The target was a PqqD family protein from an unclassified Sphingomonas.

Target sequence: METRQVIFRKNIGQFLETEIDGEAVLMKVETGRFNALKETGMAIWQAIDGHRDPAAIAASLAERYDIAPDICAADIDAFLRELEQAGFVVAA

Starting antibody Fv, numbered sequentially along each chain: VH: QVQLQESGPGLVKPSQTLSLTCTVSGYSITDLSYWNWIRQHPGKGLEWIGYINFRGSTRYNPSLKSRVTISRDTSKNQFSLKLSSVTAADTAVYYCARKSQGLDYWGQGTLVTVSS VL: DVVMTQSPLSLPVTLGQPASISCRSSQSELSPGFSEIVEWFQQRPGQSPRLLIYGTSNRASGVPDRFSGSGSGTDFTLKISRVEAEDVGVYYCYQNTDDSATFGQGTKLEIK

Structure prediction before any mutation:
Amino acid sequence: METRQVIFRKNIGQFLETEIDGEAVLMKVETGRFNALKETGMAIWQAIDGHRDPAAIAASLAERYDIAPDICAADIDAFLRELEQAGFVVAA
Amino acid sequence: QVQLQESGPGLVKPSQTLSLTCTVSGYSITDLSYWNWIRQHPGKGLEWIGYINFRGSTRYNPSLKSRVTISRDTSKNQFSLKLSSVTAADTAVYYCARKSQGLDYWGQGTLVTVSS
Amino acid sequence: DVVMTQSPLSLPVTLGQPASISCRSSQSELSPGFSEIVEWFQQRPGQSPRLLIYGTSNRASGVPDRFSGSGSGTDFTLKISRVEAEDVGVYYCYQNTDDSATFGQGTKLEIK
């Protein structure tokens, strides 16, 4: 069974990014609504380049850390869907 | 120093339109921020009414949306609230406030009484 | 629509003792890496509200370090480590959403 592999890109122009205490904070420009990205969420966000599906993001994270993360491609896809729902990413 | 000041009539008759203006100094209302109206009924908590953002787009409290209009005059650096068809239930202290990372600057508030 | 529920609504505290105020959002929880943000306000008697905490845990300018905020998901807390007489007032939590913004009911802090 093949999982659906969507490549997302950041929704540039519709949000602003800043950092508070080493954590990324995203603001939706239209509403001023803020969300924080923490730990693995920040790592996934940093790996979004518009060319990686969830499996490629998982591979990128495994290369970046000495210990293989216990995050699978399905978890990354679910997280990206939450970012899409909030308006921070769109399908590439 | 950013400052906000509410102005407008303190007494409004039922069925009329409540109209308030917030004058902003020390910051342009067209720079990145969200310009809010918030009210507080006597002895009660805070109720968000709505905002107009730095681009002129608005959002309103769903419970008030049919009666609320927020607008701005960028040449005077002011934004305004109109609340139509008022009743005694609209008696409250009305605040204007700026949202940046948070609602960080508030006016002093102005009491509006709706009475015959 | 989102409802912010504060507890307790009335909080009598002895001077110098800690105080804790809870705020719960009616929103569904997000994944652990993706958090909602709340703000906390103090309203002293006869005054406008004052921003205490933004971004869930960041003290606004001029706010004493005895105030701290924390939480994630749907549960948020404001703590005062040692209550002083000037802390008397009503405290509100606040959340912005895409469609609206909502204050909690308020918690009245009094010295007993």

All structures and binding effects here were predicted by a model, so experiments might show otherwise.

The first mutant combined heavy-chain S57D with light-chain F34M/D98N, and it appeared in the model to impair binding. Asp57 lost serine's hydrogen bond to target Glu30 and brought like charges close together. Met34 covered less of the hydrophobic patch around target Leu37 and Phe79, while neutral Asn98 gave up salt bridges to target Lys28 and Arg33. Any of these could have contributed.

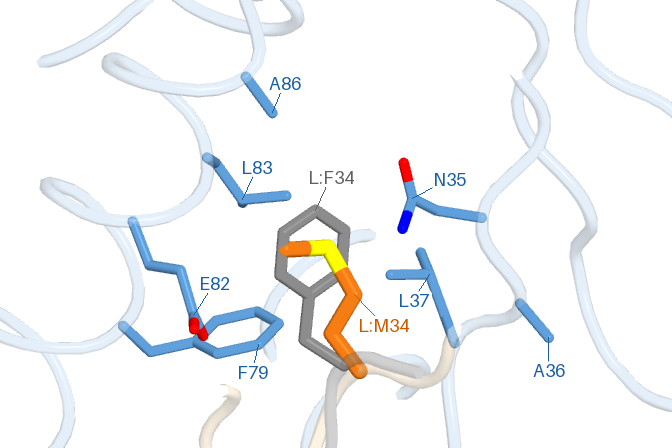
Light-chain F34M near target Leu37, Phe79 and Glu82, with the old side chain gray, the new one orange and target residues blue. Dashes in these pictures mark polar contacts in a single prediction; the discussion ignores those that don't recur across predictions.

Heavy-chain S57Y was examined with light-chain T97D, and predicted binding was greatly diminished. Ser57 had hydrogen-bonded to target Glu30, while Thr97 had only grazed target Thr31 and Arg33. The mutant could not be placed reliably, so contacts offered no explanation.

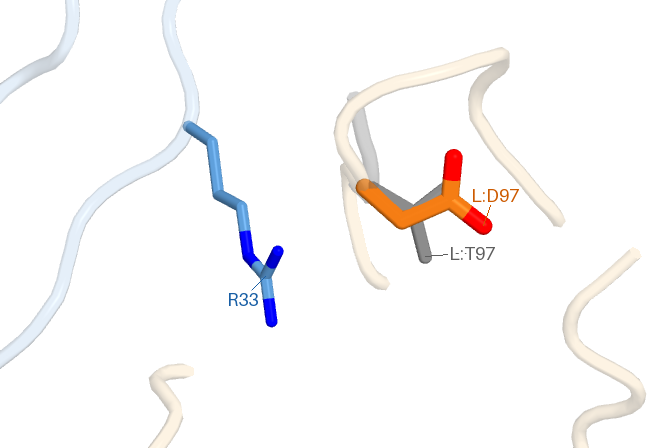
Light-chain T97D beside target Arg33.

The mutant carrying heavy-chain S33A and light-chain F34M/N58S was predicted to bind more tightly and became the parent sequence. Heavy-chain position 33 made no lasting contact either way. Met34 lay against target Leu37, Phe79 and Leu83 but lost Ala86 and Phe88, and Ser58 drew back from target Ile20. These contacts did not explain the gain, though they suggested that position 34 need not be aromatic.

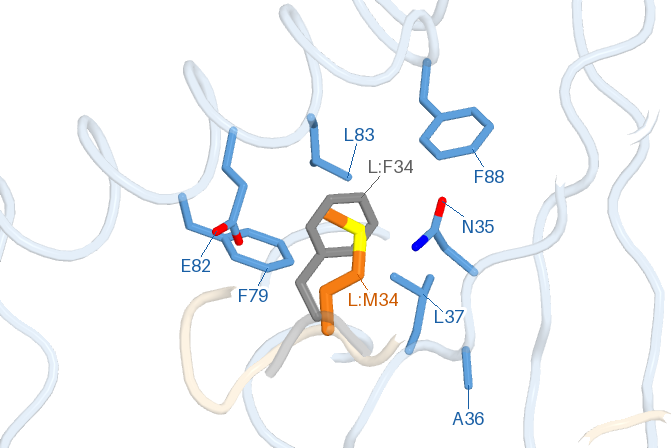
Light-chain F34M among target Leu37, Phe79, Leu83 and Phe88.

Light-chain M34S, modeled alone, appeared to impair binding severely, and no dependable complex emerged. A short, polar serine probably could not cover the hydrophobic target surface that both phenylalanine and methionine had reached.

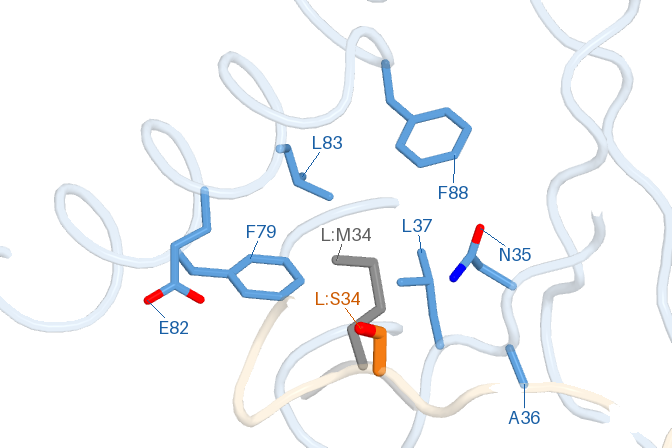
Light-chain M34S near target Leu37, Phe79 and Leu83.

With light-chain L30H/G55K/D98E, predicted binding was diminished. His30 added a hydrogen bond to target Glu82, Lys55 reached target Ile20 and Phe34, and Glu98 kept the salt bridges to target Lys28 and Arg33. The contacts left the decline unexplained, a reminder that extra interactions need not help.

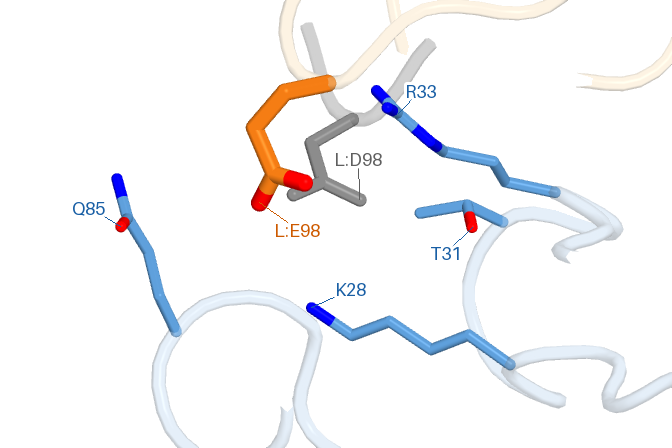
Light-chain D98E near target Lys28, Thr31 and Arg33.

The light-chain G33K mutant was expected to bind more tightly than the parent sequence and replaced it. Glycine, in the first light-chain binding loop, had offered only a backbone hydrogen bond to target Lys38. Lysine kept that bond and laid its side chain against target Thr40, Gly41, Ile44 and Phe79. Its long hydrocarbon stem probably helped by covering helical surface that glycine left bare.

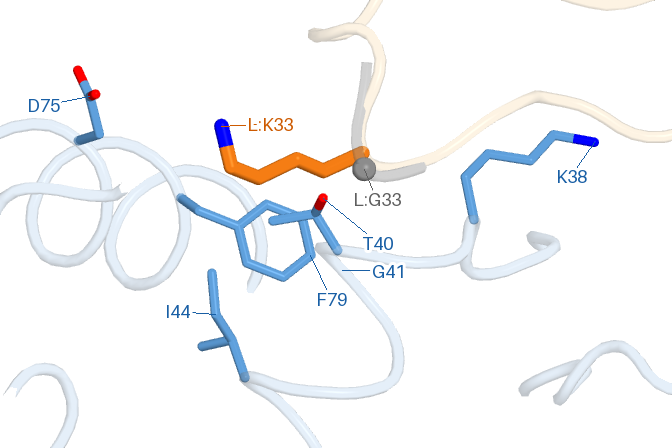
Light-chain G33K near target Lys38, Thr40, Gly41, Ile44 and Phe79.

Heavy-chain S100T appeared to leave modeled binding about the same, and it was not kept. Serine and threonine both merely brushed target Phe34, so the extra methyl group presumably had little to engage.

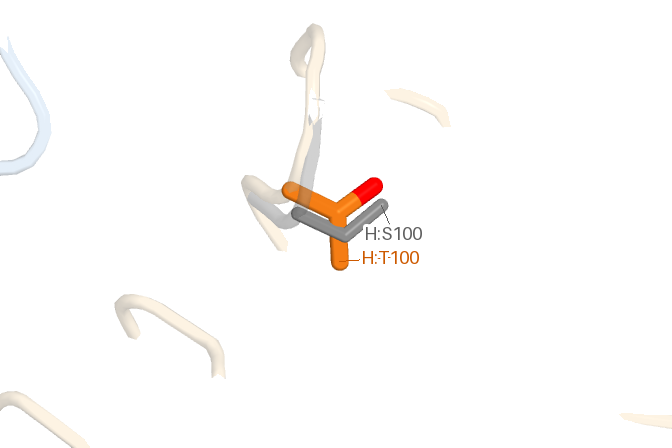
Heavy-chain S100T, with no target residue close enough to be drawn.

Heavy-chain G102A was paired with light-chain K33G, and computed binding was diminished. Position 102 had no persistent target contact in either form. Gly33 retained the backbone bond to target Lys38 but surrendered the helical contacts, which fitted the earlier gain from lysine, although an effect of Ala102 could not be excluded.

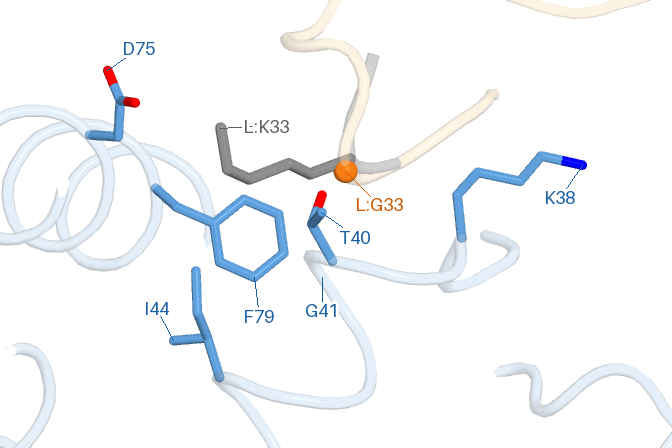
Light-chain K33G near target Thr40, Gly41, Ile44 and Phe79.

The light-chain L30Y/E36D/N96S mutant was predicted to bind far less tightly. Tyr30 still rested on target Glu82, and Asp36 preserved the bonds to target Arg33 and Asn35. The clearest change was at position 96, where asparagine had hydrogen-bonded to the backbone of target Thr31 and Gly32. Serine was probably too short to do so, though it was not tested alone.

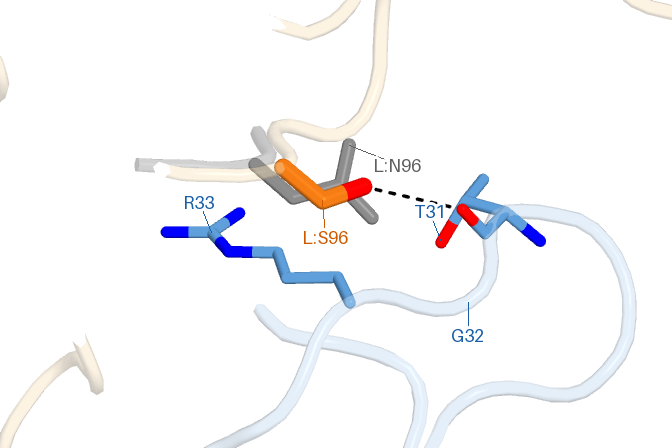
Light-chain N96S beside target Thr31, Gly32 and Arg33.

Heavy-chain D31R/K99R with light-chain N96Q appeared to leave predicted binding essentially unaffected, so the parent sequence stayed. Arg31, like the aspartate before it, did not engage the target. Gln96 kept the bond to the target Thr31 backbone but lost that to Gly32, while Arg99 gained a bond to Gly32 and leaned on target Phe34. Gains and losses may have cancelled.

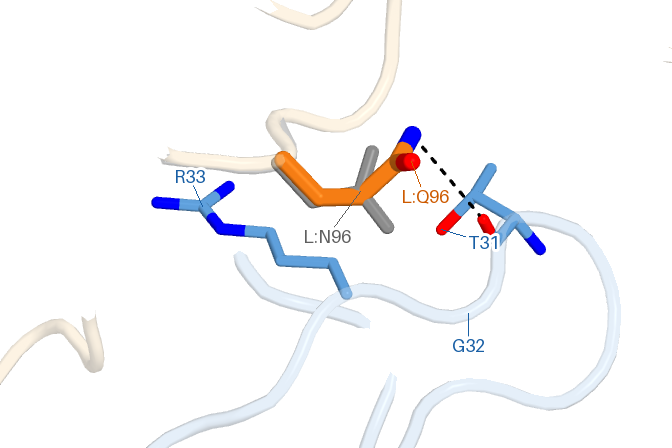
Light-chain N96Q beside target Thr31, Gly32 and Arg33.

Light-chain E36I/N96Q enhanced computed binding, and both substitutions were carried forward. Ile36 abandoned a salt bridge to target Arg33 and a hydrogen bond to target Asn35, scarcely meeting the target. Gln96 again bonded to the target Thr31 backbone, and light-chain Asp98 gained a hydrogen bond to that threonine. Charged groups pay to shed water, so the lost salt bridge may have been worth little, but neither substitution could be credited separately.

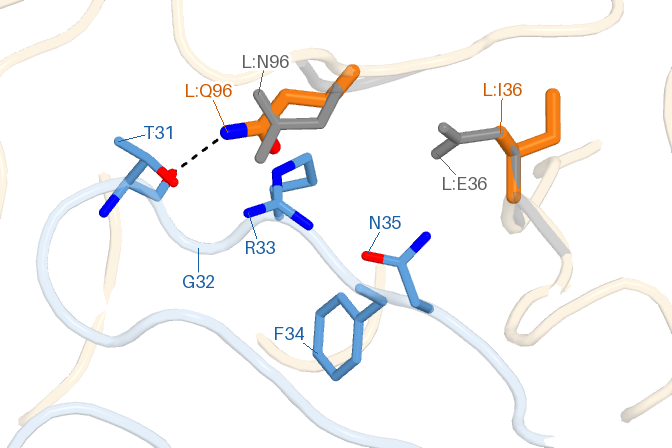
Light-chain E36I/N96Q near target Thr31, Arg33, Phe34 and Asn35.

The light-chain D98Y mutant was expected to bind less tightly. Aspartate had formed salt bridges with target Lys28 and Arg33 and a hydrogen bond with Thr31, whereas tyrosine only skimmed Arg33. This single substitution suggested that the positively charged site preferred a small acid to an uncharged ring.

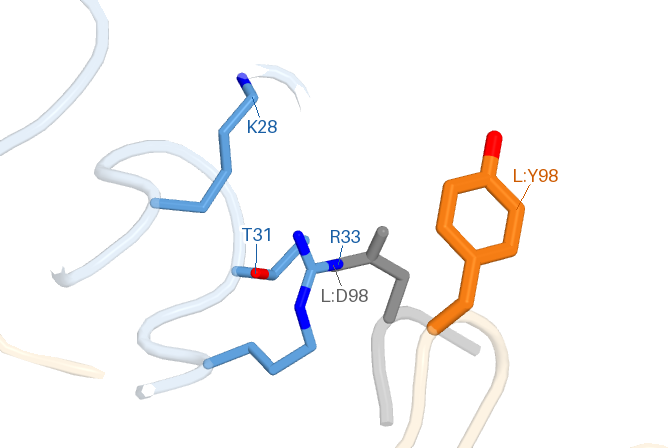
Light-chain D98Y near target Lys28, Thr31 and Arg33.

Heavy-chain Y34F with light-chain K33G/S35K appeared to impair modeled binding severely. Phe34 lacked the hydroxyl that had presumably bonded to the target Val29 backbone, and Gly33 again removed the helix-covering side chain. Lys35 added bulk where serine's backbone had paired with target Ala36. With no trustworthy placement of the mutant, these remained possible causes only.

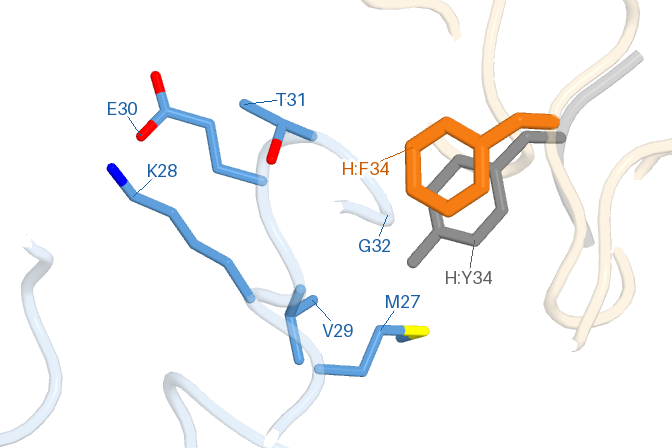
Heavy-chain Y34F near target Met27, Val29, Thr31 and Gly32.

Under light-chain L30F/S31R/K33I, predicted binding fell sharply. Phe30 and Arg31 made only glancing contact with target Glu82, so the hydrogen bonds from Ser31 vanished, and arginine formed no salt bridge in their place. The shorter, branched Ile33 still met target Gly41 and Phe79 but missed Thr40 and Ile44.

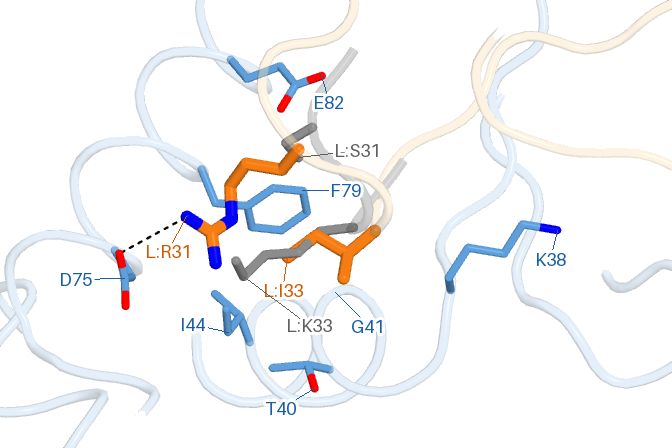
Light-chain S31R/K33I near target Gly41, Ile44, Phe79 and Glu82.

The light-chain S31I mutant was predicted to bind far less tightly. Isoleucine touched target Phe79 but lost both the side-chain and backbone hydrogen bonds to Glu82, and neighboring light-chain Leu30 also left that glutamate. Together with the arginine result, this suggested that a small hydroxyl-bearing residue anchored the loop to the target helix.

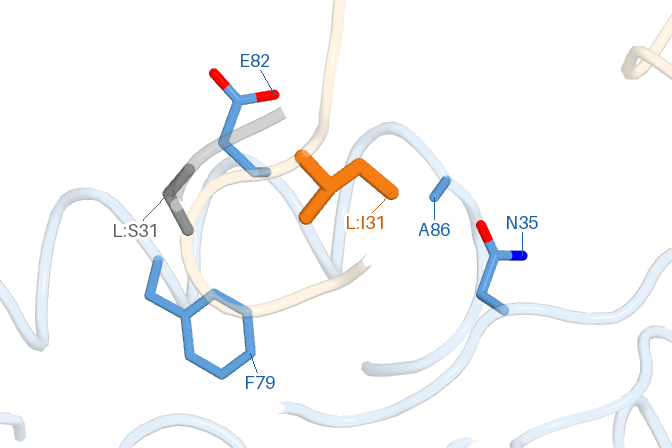
Light-chain S31I near target Phe79 and Glu82, with the old binder laid onto the new pose.

Light-chain S35G/S58A/D98M appeared to impair computed binding. Gly35 kept its backbone bonds to target Asn35 and Ala36, and Ala58 remained marginal beside target Ile20. Met98 lay against target Arg33 but lost the salt bridges and the bond to Thr31. As with tyrosine, losing the negative charge was a plausible cause.

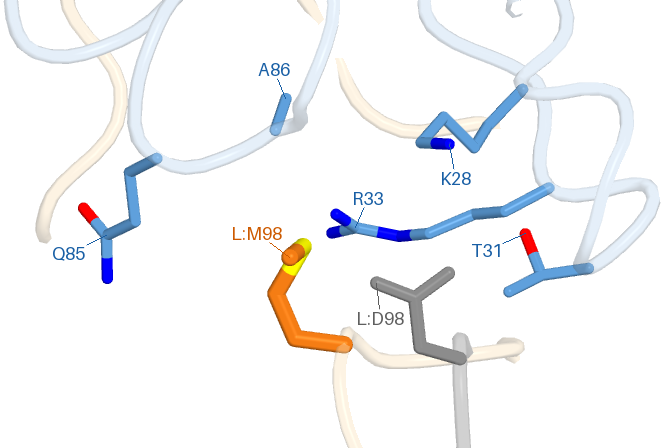
Light-chain D98M near target Lys28, Thr31 and Arg33.

With light-chain I36E/S58N, predicted binding was greatly diminished. Glu36 regained its bonds to target Arg33 and Asn35, while Asn58 stayed at the fringe near target Ile20 and Asp21. However, light-chain Ile37 lost contact with target Val25 and Ala36, and heavy-chain Tyr51 lost its bond to the target Thr31 backbone. Restoring the salt bridge may have come at the expense of the surrounding fit, though the two reversions were not separated.

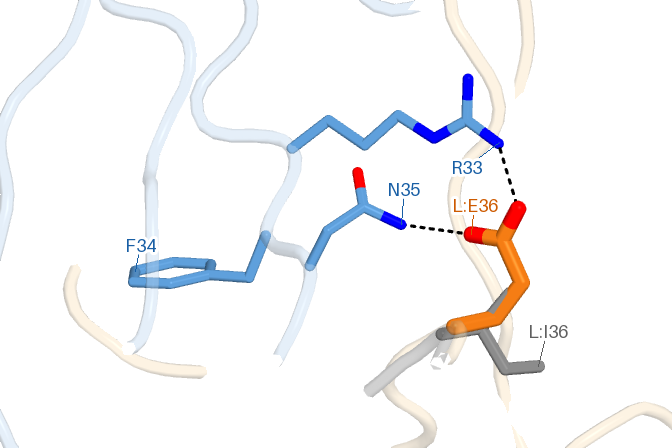
Light-chain I36E near target Arg33, Phe34 and Asn35.

The best design therefore carried heavy-chain S33A and light-chain G33K/F34M/E36I/N58S/N96Q. It was predicted to bind far more tightly than the starting antibody, with a confidently modeled interface.

Final sequence: VH: QVQLQESGPGLVKPSQTLSLTCTVSGYSITDLAYWNWIRQHPGKGLEWIGYINFRGSTRYNPSLKSRVTISRDTSKNQFSLKLSSVTAADTAVYYCARKSQGLDYWGQGTLVTVSS VL: DVVMTQSPLSLPVTLGQPASISCRSSQSELSPKMSIIVEWFQQRPGQSPRLLIYGTSSRASGVPDRFSGSGSGTDFTLKISRVEAEDVGVYYCYQQTDDSATFGQGTKLEIK

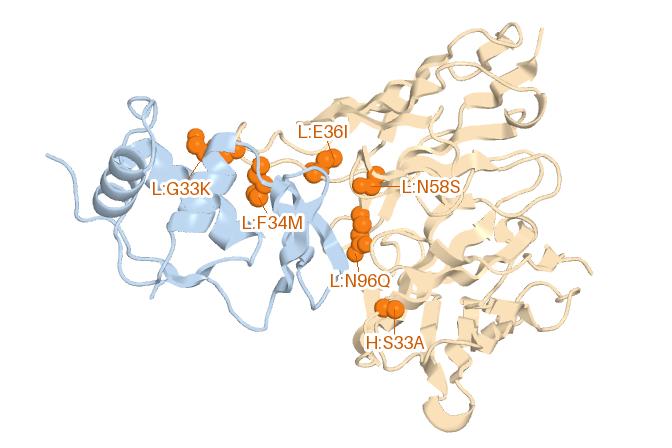
The final complex, with the target pale blue, the binder pale orange and side chains that differ from the start shown as orange spheres.

Taken together, the predictions favored a first light-chain loop fitted closely to the target's helices and adjoining strand. It needed a small hydrogen-bonding serine at position 31 for target Glu82, a long side chain such as lysine at 33 across target Thr40, Gly41, Ile44 and Phe79, and a sizable hydrophobic residue at 34 by target Leu37. Backbone bonds from light-chain positions 33 and 35 to target Lys38 and Ala36 completed that fit.

Around the target's Lys28 to Arg33 turn, the predictions favored light-chain Asp98 for the positive charges and an amide at light-chain 96 for the Thr31 backbone. Heavy-chain Tyr34, Tyr51, Ser57 and Arg59 also held this turn, the last two through target Glu30, though none was tested alone. The changes to avoid were bulk at light-chain 31, very small residues at light-chain 33 or 34, and loss of the acid at light-chain 98. Less certainly, the predictions favored isoleucine over glutamate at light-chain 36, even at the price of a salt bridge.